The target is a DUF1922 domain-containing protein from a Candidatus Bathyarchaeota archaeon. The site on it combines one face of a helix with neighboring strands and loops.

Target sequence: MGSTLIIACTRCGGLFLAADGQKTRTCPYCSTRVDVRKAKQVASAKSAFEASEILRDIKSKKGFSRE

The starting binder was an antibody Fv: VH: QVQLPESGPRLVKPSETLSLTCSVSGESVNNDRYDWTWIRQHPGKGLEWIGNIFQGGFSAYSPSLKTRLTISIDTSKNQFYLRLNSATAADTAVYYCARLRVLRRRGRRPGSILDVWGQGTTVTVSS VL: DIVMTQSPLSLPVTPGEPASISCRSSQSLLSSNGNNLLDWYLQKPGQSPQLLIYLASKRFSGVPDRFSGSGSGTYFTLKISRVEAEDVGVYYCMQNLELPLTFGQGTKVEIK

Predicted starting complex, target first:
């Protein structure tokens, strides 16, 4: 299994997962097609499992709430 | 409480696509605390992980199924899906969906558990 | 892939007696922060699996205290201090350190 990245959307700044080596991924928040290599890489992990845990930890510290 | 019924055709012909739906009730599939999992069990055999869909719609697949497999999510219907192309008799199994819950612990690798399982649906791939 | 090997594969038991199931992994399940990412599941006849033990030794909500887990690294044990009739079924260990998630072959516990 290849590495998994946590990247920030180049348009809205939302944080989401992408595969290392993936060229593009659609932002799940604003639907912008993001060039993975150009996006700010906030963190990475060996697997999607660990990357998802890291992303949740980052979001909980920032207090992401919409209500 | 949270329930995860699986649904879809019980009989699939070889070479066709095996398609299943997991309908989530009592909880949102878009909850940031959970990821969603497909697991199968061949007749008389043990459990096999098929794949996960993570927050933001990111999917990871079992290497043995990766080339034929798509897992997707529809938050408006509160469902996630399994599509397995080019089915063969070897895909005959009971298919389970399950909720993967990340534990409330600090730091990396807090642990995750499959804390809610569907009842399972049997899919037979046969002529 | 991390290979999970259970022993025994079949375990006939007498009610009231202890039972022990072992699980060995092909590589260490000890994470960088000290957690053993090993879970135990029970699949009772005709049912879907249910979680018993997580992080090698922690009982999930509602699981009776006759179930206990222990071990670290590559070797883990599930113990039932006094087997009851409702404990029959197939027990699986599973690792969640890395993908793919992998299960042991299962241990079938039945009343003899």
């Amino acid at each position: 299994m290849g590495s998994t990245l946590i990247i920030a959307c180049t348009r809205c700044g939302g944080l989401f997962l992408a595969a290392d080596g993936q060229k593009t991924r659609t932002c799940p928040y604003c639907s912008t097609r993001v060039d993975v290599r150009k996006a700010k890489q906030v963190a990475s992990a060996k697997s999607a499992f660990e990357a998802s845990e890291i992303l949740r930890d980052i979001k909980s510290k920032k207090g992401f709430s919409r209500e | 409480q949270v329930q995860l019924p699986e649904s879809g055709p019980r009989l699939v012909k070889p070479s066709e696509t095996l398609s299943l739906t997991c309908s989530v009730s009592g909880e949102s599939v878009n909850n940031d605390r959970y990821d969603w999992t497909w697991i199968r069990q061949h007749p008389g055999k043990g459990l096999e992980w098929i794949g996960n869909i993570f927050q933001g719609g990111f999917s990871a697949y079992s290497p043995s199924l990766k080339t034929r497999l798509t897992i997707s999510i529809d938050t408006s219907k509160n469902q996630f899906y399994l599509r397995l192309n080019s089915a063969t008799a070897a895909d005959t199994a009971v298919y389970y969906c399950a909720r993967l819950r990340v534990l409330r612990r600090r730091g990396r690798r807090p642990g995750s558990i499959l804390d809610v399982w569907g009842q399972g649906t049997t899919v037979t791939v046969s002529s | 892939d991390i290979v999970m090997t259970q022993s025994p594969l079949s375990l006939p038991v007498t009610p009231g007696e202890p039972a022990s199931i072992s699980c060995r992994s092909s590589q260490s399940l000890l994470s960088s922060n000290g957690n053993n990412l090993l879970d135990w599941y029970l699949q009772k006849p005709g049912q879907s699996p249910q979680l018993l033990i997580y992080l090698a030794s922690k009982r999930f909500s509602g699981v009776p205290d006759r179930f206990s887990g222990s071990g670290s690294g590559t070797y883990f044990t599930l113990k039932i201090s006094r087997v009851e009739a409702e404990d029959v079924g197939v027990y699986y260990c599973m690792q969640n350190l890395e993908l793919p998630l992998t299960f042991g072959q299962g241990t079938k516990v039945e009343i003899k």

Binder residues carry the prefix H: or L: for the heavy or light chain, while target residues have none. Numbering runs sequentially along each chain rather than following an antibody scheme. All structures and binding effects here came from computation, not experiment.

In the starting model, CDR-H2 lay between the target's strands and helix, CDR-H1 met Arg56, and CDR-H3 and CDR-L3 gathered around Phe49. Each design was made from, and compared with, the best one so far, called the baseline.

## Design 1

H:D32Q/H:F54W/H:F58D gave a large predicted loss. In the baseline, H:Asp32 made a backbone hydrogen bond to Arg56, H:Phe54 rested against Ala48, Phe49 and Ser52, and H:Phe58 nestled among Thr4, Leu17, Ala18, Ala19, Arg25 and Ala48. The variant could not be placed reliably, leaving its contacts unknown. Burying a carboxylate in that largely nonpolar patch would probably be costly.

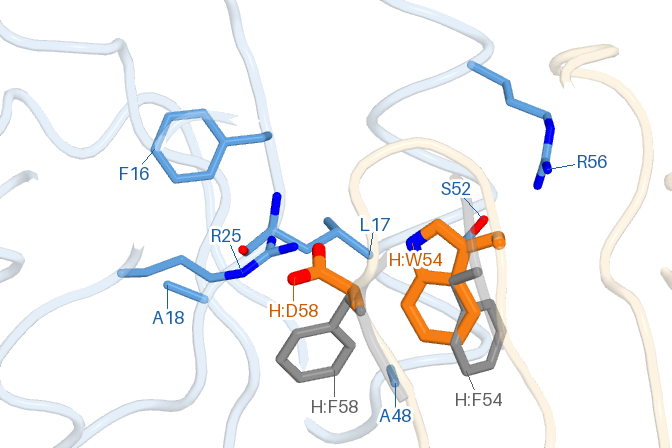
H:F58D and H:F54W overlaid on the baseline pose, with old side chains gray, new ones orange, and target residues including Leu17, Arg25 and Ala48 blue. Throughout, dashed lines are the polar contacts of just the one model drawn; a bond that most other predictions lack is treated as absent in the text.

## Design 2

H:F58D/H:P110Q was computed to be strongly unfavorable. Again, no trustworthy pose emerged. The substitutions removed the aromatic ring lying on the strands and the proline lying against Glu53. Aspartate at H:58 was common to both designs so far, making it the natural suspect, though it was never tested alone.

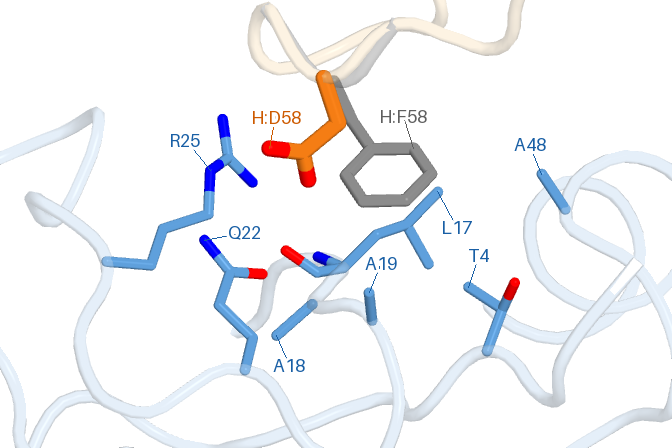
H:F58D overlaid on the baseline pose, beside Thr4, Leu17, Ala19 and Arg25.

## Design 3

H:Q55L/H:Y61V produced a predicted gain and became the baseline. H:Leu55 gave up the glutamine's hydrogen bond to Lys59 but stayed against the target's Leu55 and Arg56. A nonpolar side chain plausibly suited that leucine and the hydrocarbon stem of the arginine better. H:61 only grazed Met1 before and after, so the contacts point toward H:55 without proving it responsible.

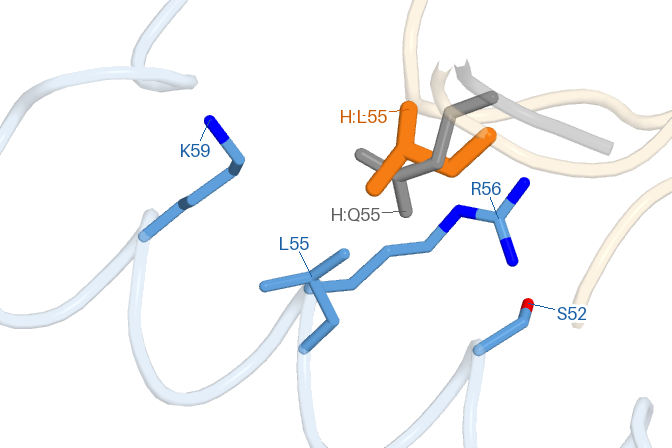
H:Q55L beside the target's Ser52, Leu55, Arg56 and Lys59.

## Design 4

The predicted effect of H:R33T/H:G56D was neutral, and the baseline stayed. H:Asp56 kept the backbone hydrogen bond to Arg25 and added a salt bridge to it, a hydrogen bond to the Leu17 backbone and contact with Phe16. H:33 remained at the fringe of Arg56. Elsewhere, H:Leu55 reached Ser52, but H:Phe58 left Ala48 and H:Pro63 left Met1. Those losses, or the cost of stripping water from aspartate, may have offset the new bonds.

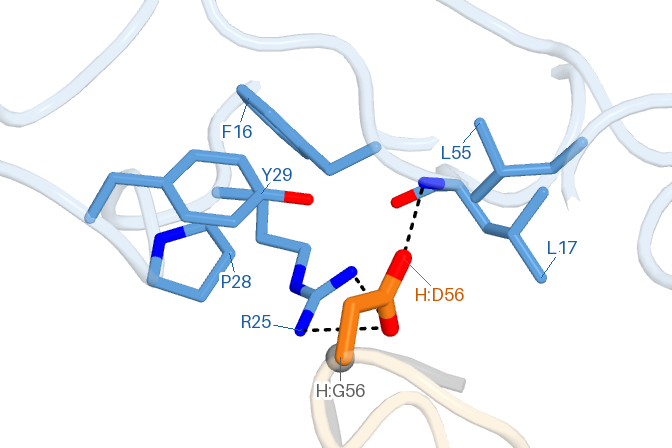
H:G56D among Phe16, Leu17 and Arg25.

## Design 5

H:L55D/H:G57L had a strongly negative predicted effect. H:Asp55 formed a salt bridge with Lys59, but left Arg56 and sat against the target's Phe16 and Leu55, probably poor company for a charge. H:Leu57 came only marginally into contact with Arg25, as the glycine had. Its neighbor H:Gly56 lost the backbone hydrogen bond to Arg25, and hydrogen bonds gained elsewhere to Ser52 and Glu53 evidently did not compensate.

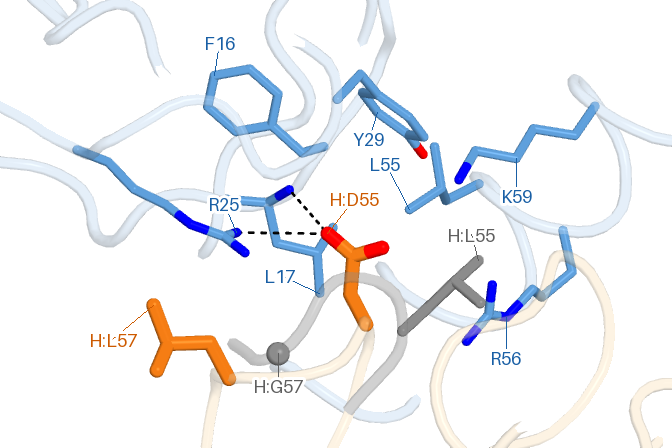
H:L55D and H:G57L with the target's Phe16, Arg25, Leu55 and Lys59.

## Design 6

H:G56E/H:V61Y/H:G107R was computed to be unfavorable. H:Glu56 retained the backbone bond to Arg25, lay against Pro28 and Tyr29, and formed a salt bridge with Lys59. H:61 still just brushed Met1, and H:107 had no lasting contact as either glycine or arginine. These contacts did not explain the loss.

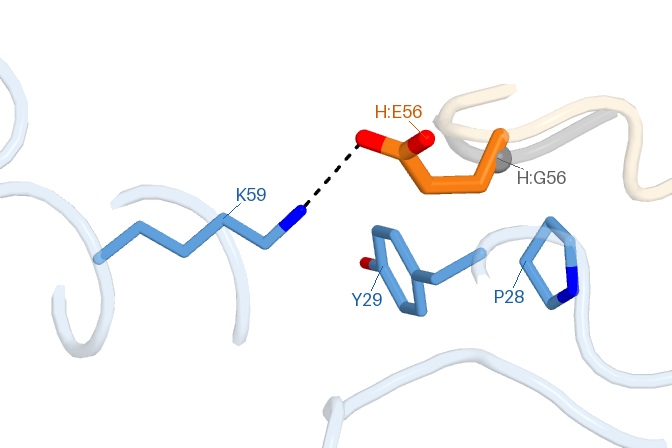
H:G56E beside Pro28, Tyr29 and Lys59.

## Design 7

A large predicted loss followed H:F58W/H:R109L. No dependable pose was found for the variant. In the baseline, H:Arg109 ran along Phe49, Glu50 and Glu53, making a salt bridge to Glu53 that leucine cannot form. Tryptophan may also have been too bulky for the patch that held H:Phe58, but the two effects could not be separated.

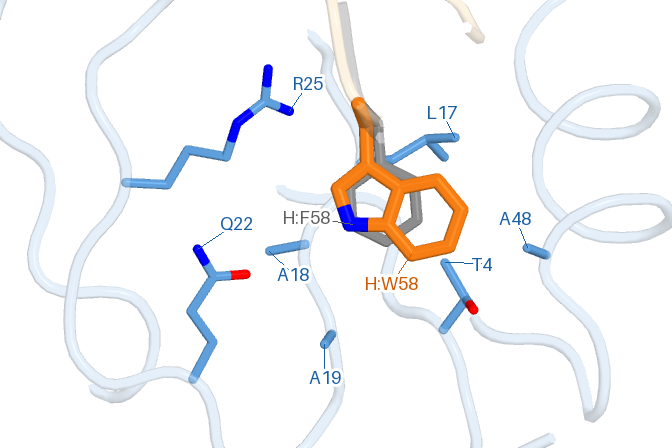
H:F58W with Thr4, Leu17, Ala19, Arg25 and Ala48.

## Design 8

For L:N96D/L:L97Y, the predicted effect was negative. L:Asn96 had only skimmed Phe49, whereas the aspartate pressed against it. L:97 made no consistent contact in either form. An aromatic ring is a poor replacement for the water around a carboxylate, so the closer contact may have been a liability.

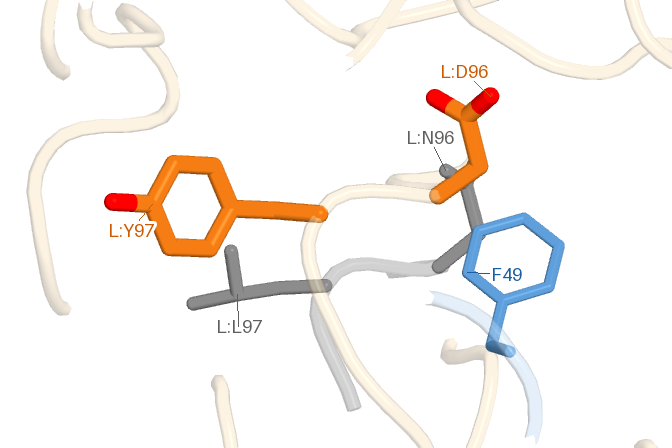
L:N96D and L:L97Y shown with Phe49.

## Design 9

H:F58W/L:L101F was computed to be highly unfavorable. The binder shifted, and H:Trp58 kept Leu17 and Ala48 but traded the other strand contacts for Phe49 and a hydrogen bond to Ser52. L:Phe101 lost the leucine's contact with Phe49, H:Phe54 left Ala48, and the backbone bond of H:Gly56 switched from Arg25 to Leu17. The rearrangement suggested that one or both larger side chains did not fit the original pose.

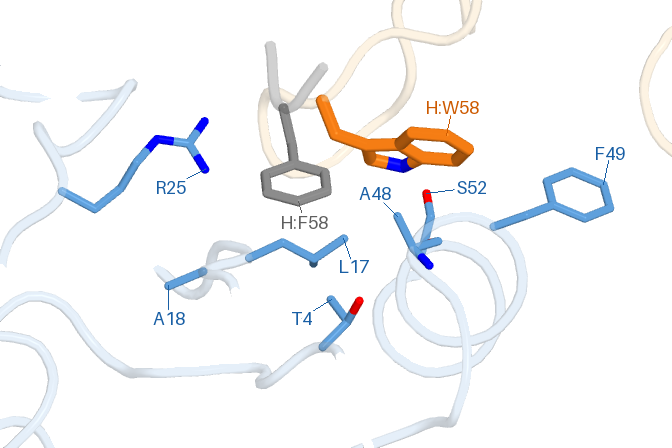
H:F58W with Leu17, Ala48, Phe49 and Ser52.

## Design 10

H:G56E/H:A60V was computed to be favorable, and both substitutions were carried forward. H:Glu56 again added Pro28, Tyr29 and the Lys59 salt bridge while holding the backbone bond to Arg25. H:Val60 settled against Met1, which alanine had scarcely reached, and framework H:Trp49 joined it, although H:Phe58 lost Ala48.

The same glutamate contacts had accompanied a predicted loss in design 6, so the companion substitutions mattered. Better hydrophobic packing around Met1 is one plausible difference.

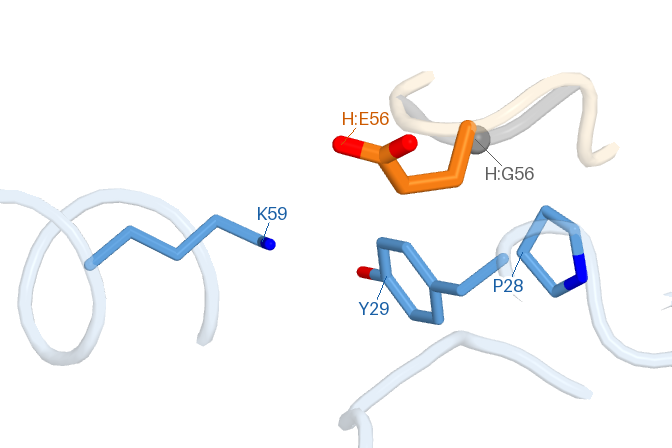
H:G56E with Pro28, Tyr29 and Lys59.

## Design 11

H:L55Q/H:F58L brought a large predicted loss. H:Gln55 kept Arg56 but lost the target's Leu55. H:Leu58 touched only Leu17, where phenylalanine had also covered Thr4, Ala18, Ala19 and Arg25. H:Glu56 picked up Phe16, but packing had thinned at both substituted positions. Being hydrophobic was apparently not enough at H:58, where a flat ring covered more surface.

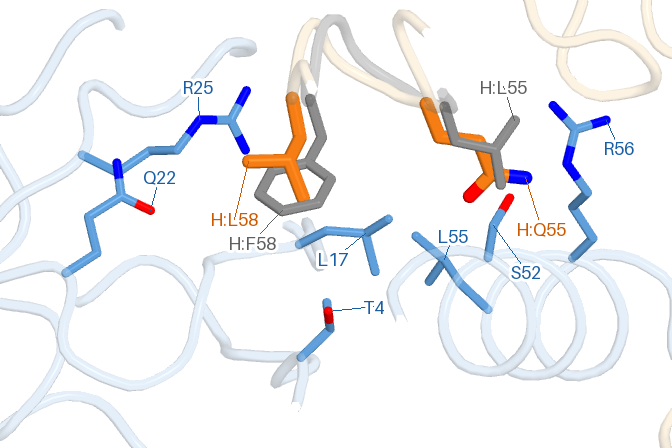
H:F58L and H:L55Q with the target's Leu17, Arg25, Leu55 and Arg56.

## Design 12

H:D32G/H:S112Q left predicted binding essentially unchanged and was not kept. H:Gly32 preserved the backbone hydrogen bond to Arg56, suggesting that the aspartate side chain was dispensable. H:Gln112 made fuller contact with Phe49 than serine had. Meanwhile, H:Arg109 exchanged its Phe49 contact and backbone bond to Glu53 for packing against Glu53 and a salt bridge to Asp57, perhaps an even trade.

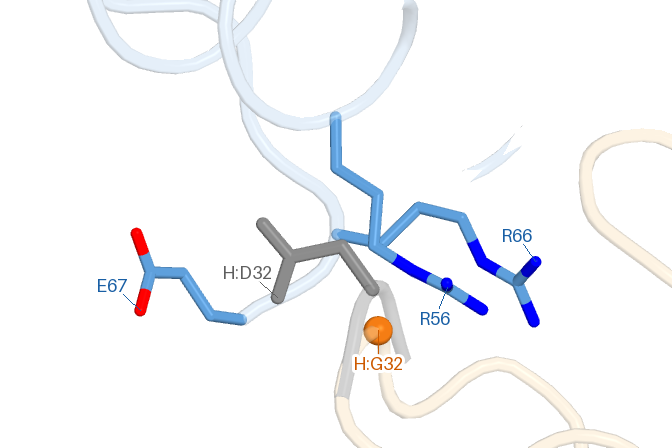
H:D32G near Arg56, Arg66 and Glu67.

## Design 13

The predicted effect of H:S59A/H:V61Y/H:P110I was positive, making this the baseline. None of the new side chains engaged the target closely: H:59 stayed out of steady contact, H:61 still grazed Met1, and H:Ile110 gave up the proline's contact with Glu53.

Elsewhere, H:Leu55 reached Ser52, and H:Arg104 formed a salt bridge with Glu53 while approaching the like-charged Arg56. Backbone bonds from H:Asp32 to Arg56 and H:Arg109 to Glu53 disappeared, as did the packing of H:Leu100 against Phe49. The benefit may have come indirectly through loop shape, but no single substitution could be credited.

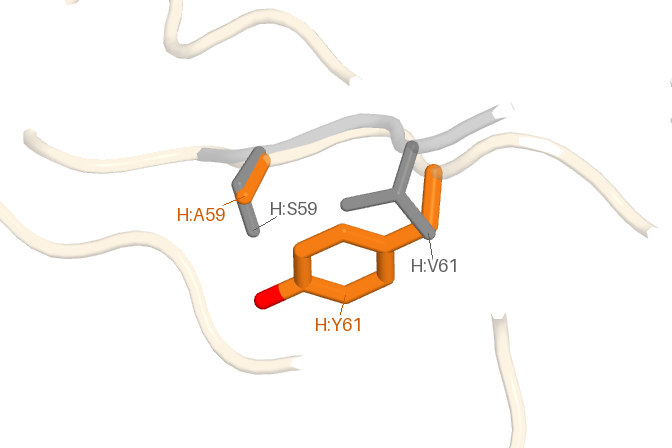
H:V61Y and H:S59A, with no target residue near enough to be drawn.

## Design 14

H:D32Q/L:P100Y resulted in a predicted loss. H:Asp32 had rested on Arg56, whereas glutamine only brushed Arg56 and Arg66. L:Tyr100 lost the proline's contact with Met1, and H:Trp49, H:Val60 and H:Pro63 lost theirs too. Although H:Phe58 regained Ala48, the breakup of this nonpolar cluster offered a likely explanation.

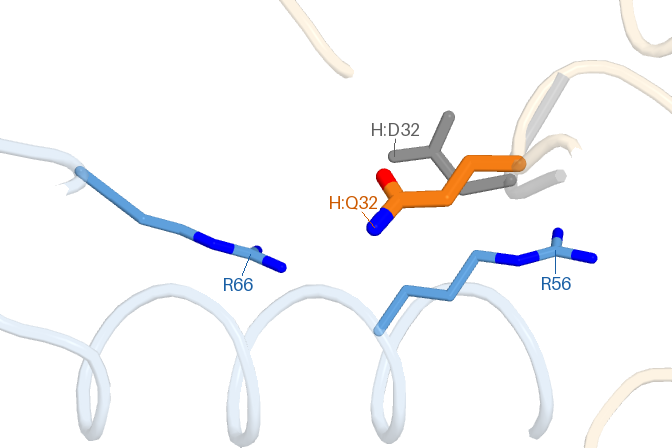
H:D32Q beside Arg56 and Arg66.

## Design 15

H:L100S/H:R104H was computed to be unfavorable. H:His104 lay against Glu53 and hydrogen bonded to it, replacing the salt bridge and removing the close approach of like charges at Arg56. H:Ser100 lost the leucine's faint contact with Phe49, while H:Asp32 recovered its backbone bond to Arg56. The salt bridge may have been worth more than the repulsion cost, or the leucine may have supported the loop.

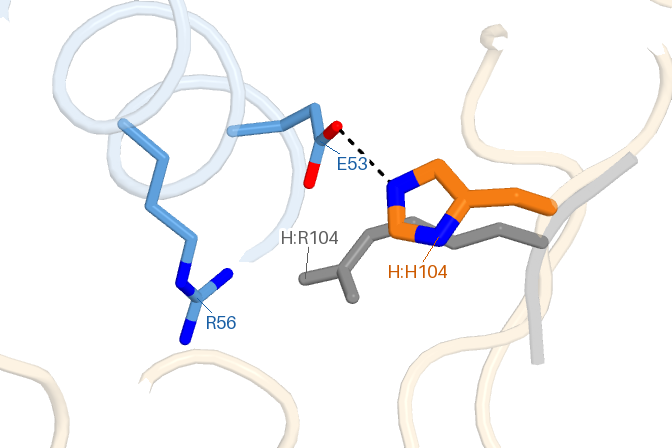
H:R104H with Glu53 and Arg56.

## Design 16

With H:L55F/H:G57R/H:L100R, the predicted effect was strongly negative. H:Leu55 had fitted against the target's Leu17, Ser52, Leu55 and Arg56, but phenylalanine merely skimmed Arg56 and Arg66. H:Arg57 made a backbone bond to Arg25 and H:Arg100 lay on Phe49, yet they brought positive charge close to Arg66 and Arg56, respectively. H:Glu56 left Arg25, Pro28 and Tyr29 and bonded to Ser52. Poor fit and repulsion could both have contributed.

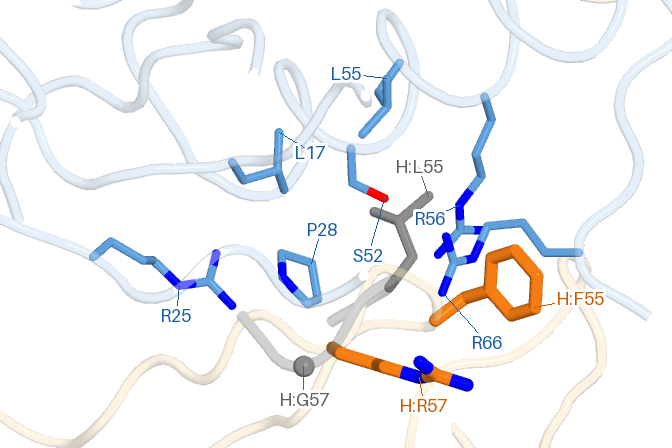
H:L55F and H:G57R with the target's Arg25, Leu55, Arg56 and Arg66.

## Design 17

H:F58V/H:R104G led to a large predicted loss. Like leucine before it, H:Val58 reached only Leu17, and H:Gly104 offered nothing in place of the Glu53 salt bridge. Packing also thinned at Met1, Pro28 and Ser52. Hydrogen bonds gained to Arg56 and Tyr29 apparently could not make up for shrinking both side chains.

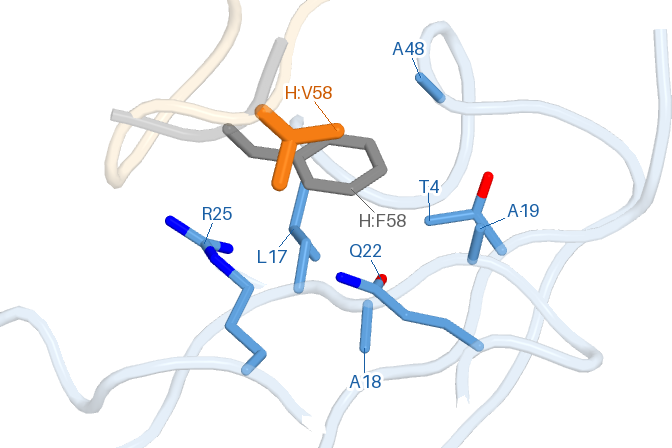
H:F58V with Thr4, Leu17, Ala18, Ala19 and Arg25.

## Design 18

H:E56I/L:L99M/L:P100K was computed to be strongly unfavorable. H:Ile56 kept the glutamate's backbone bond and packing but could not form the Lys59 salt bridge. L:Met99 held Phe49 and lost Met1, while L:Lys100, H:Trp49 and H:Val60 no longer lay against Met1 either. H:Phe58 also left Arg25. Despite added packing at Phe49 and Ser52, the missing charge pair and disrupted Met1 cluster were both plausible costs.

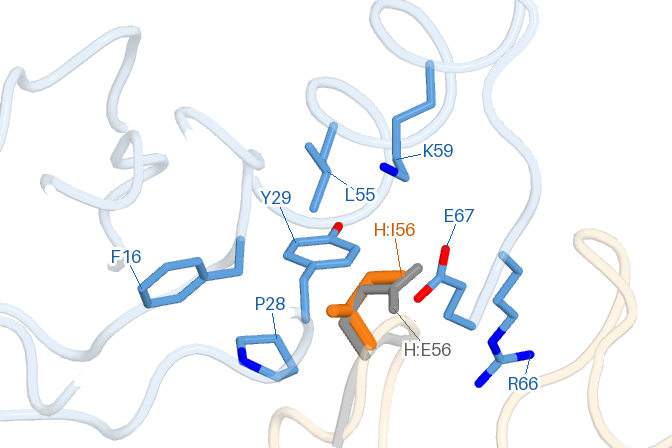
H:E56I beside Pro28, Tyr29 and Lys59.

## What the predictions favor

Design 13 was the best overall, with a large predicted gain over the start and a confidently modelled interface. It carried H:Q55L/H:G56E/H:S59A/H:A60V/H:P110I, with H:61 back to its original tyrosine.

Its sequence: VH: QVQLPESGPRLVKPSETLSLTCSVSGESVNNDRYDWTWIRQHPGKGLEWIGNIFLEGFAVYSPSLKTRLTISIDTSKNQFYLRLNSATAADTAVYYCARLRVLRRRGRRIGSILDVWGQGTTVTVSS VL: DIVMTQSPLSLPVTPGEPASISCRSSQSLLSSNGNNLLDWYLQKPGQSPQLLIYLASKRFSGVPDRFSGSGSGTYFTLKISRVEAEDVGVYYCMQNLELPLTFGQGTKVEIK

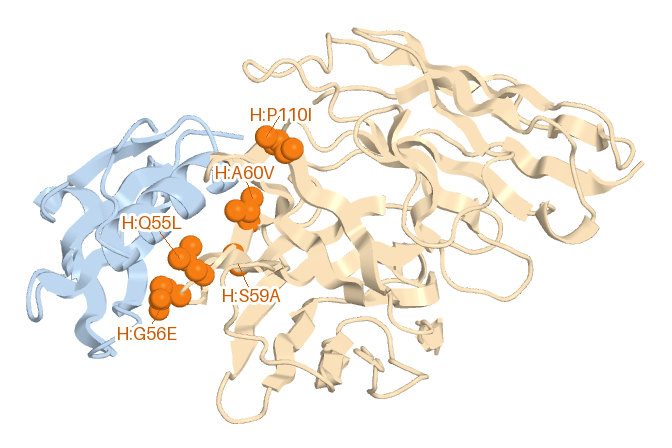
The whole final complex, with the target pale blue, the binder pale orange, and side chains that differ from the start as orange spheres.

Because substitutions always came in groups, each preference is an inference. The most consistent was for phenylalanine at H:58, spread across Thr4, Leu17, Ala18, Ala19 and Arg25. Every design with a charged, smaller or larger residue there suffered a large predicted loss. Nearby, the predictions favored leucine at H:55 against the helix over glutamine, aspartate or phenylalanine. Glutamate at H:56 reached Lys59 and was favored when it arrived with H:Val60.

The predictions also favored nonpolar surroundings for Met1, supplied by H:Trp49, H:Val60, H:Pro63, L:Leu99 and L:Pro100, and for Phe49, supplied by H:Phe54, L:Leu99 and L:Leu101. The charged helix residues had complementary partners, with H:Arg104 pairing with Glu53 and H:Asp35, which was never varied, with Arg56.

They argued against carboxylates on nonpolar patches, extra arginines near Arg56 or Arg66, and bulkier residues where the fit was already close. Above all, they favored preserving the hydrophobic packing, since new hydrogen bonds repeatedly failed to rescue designs that disturbed it.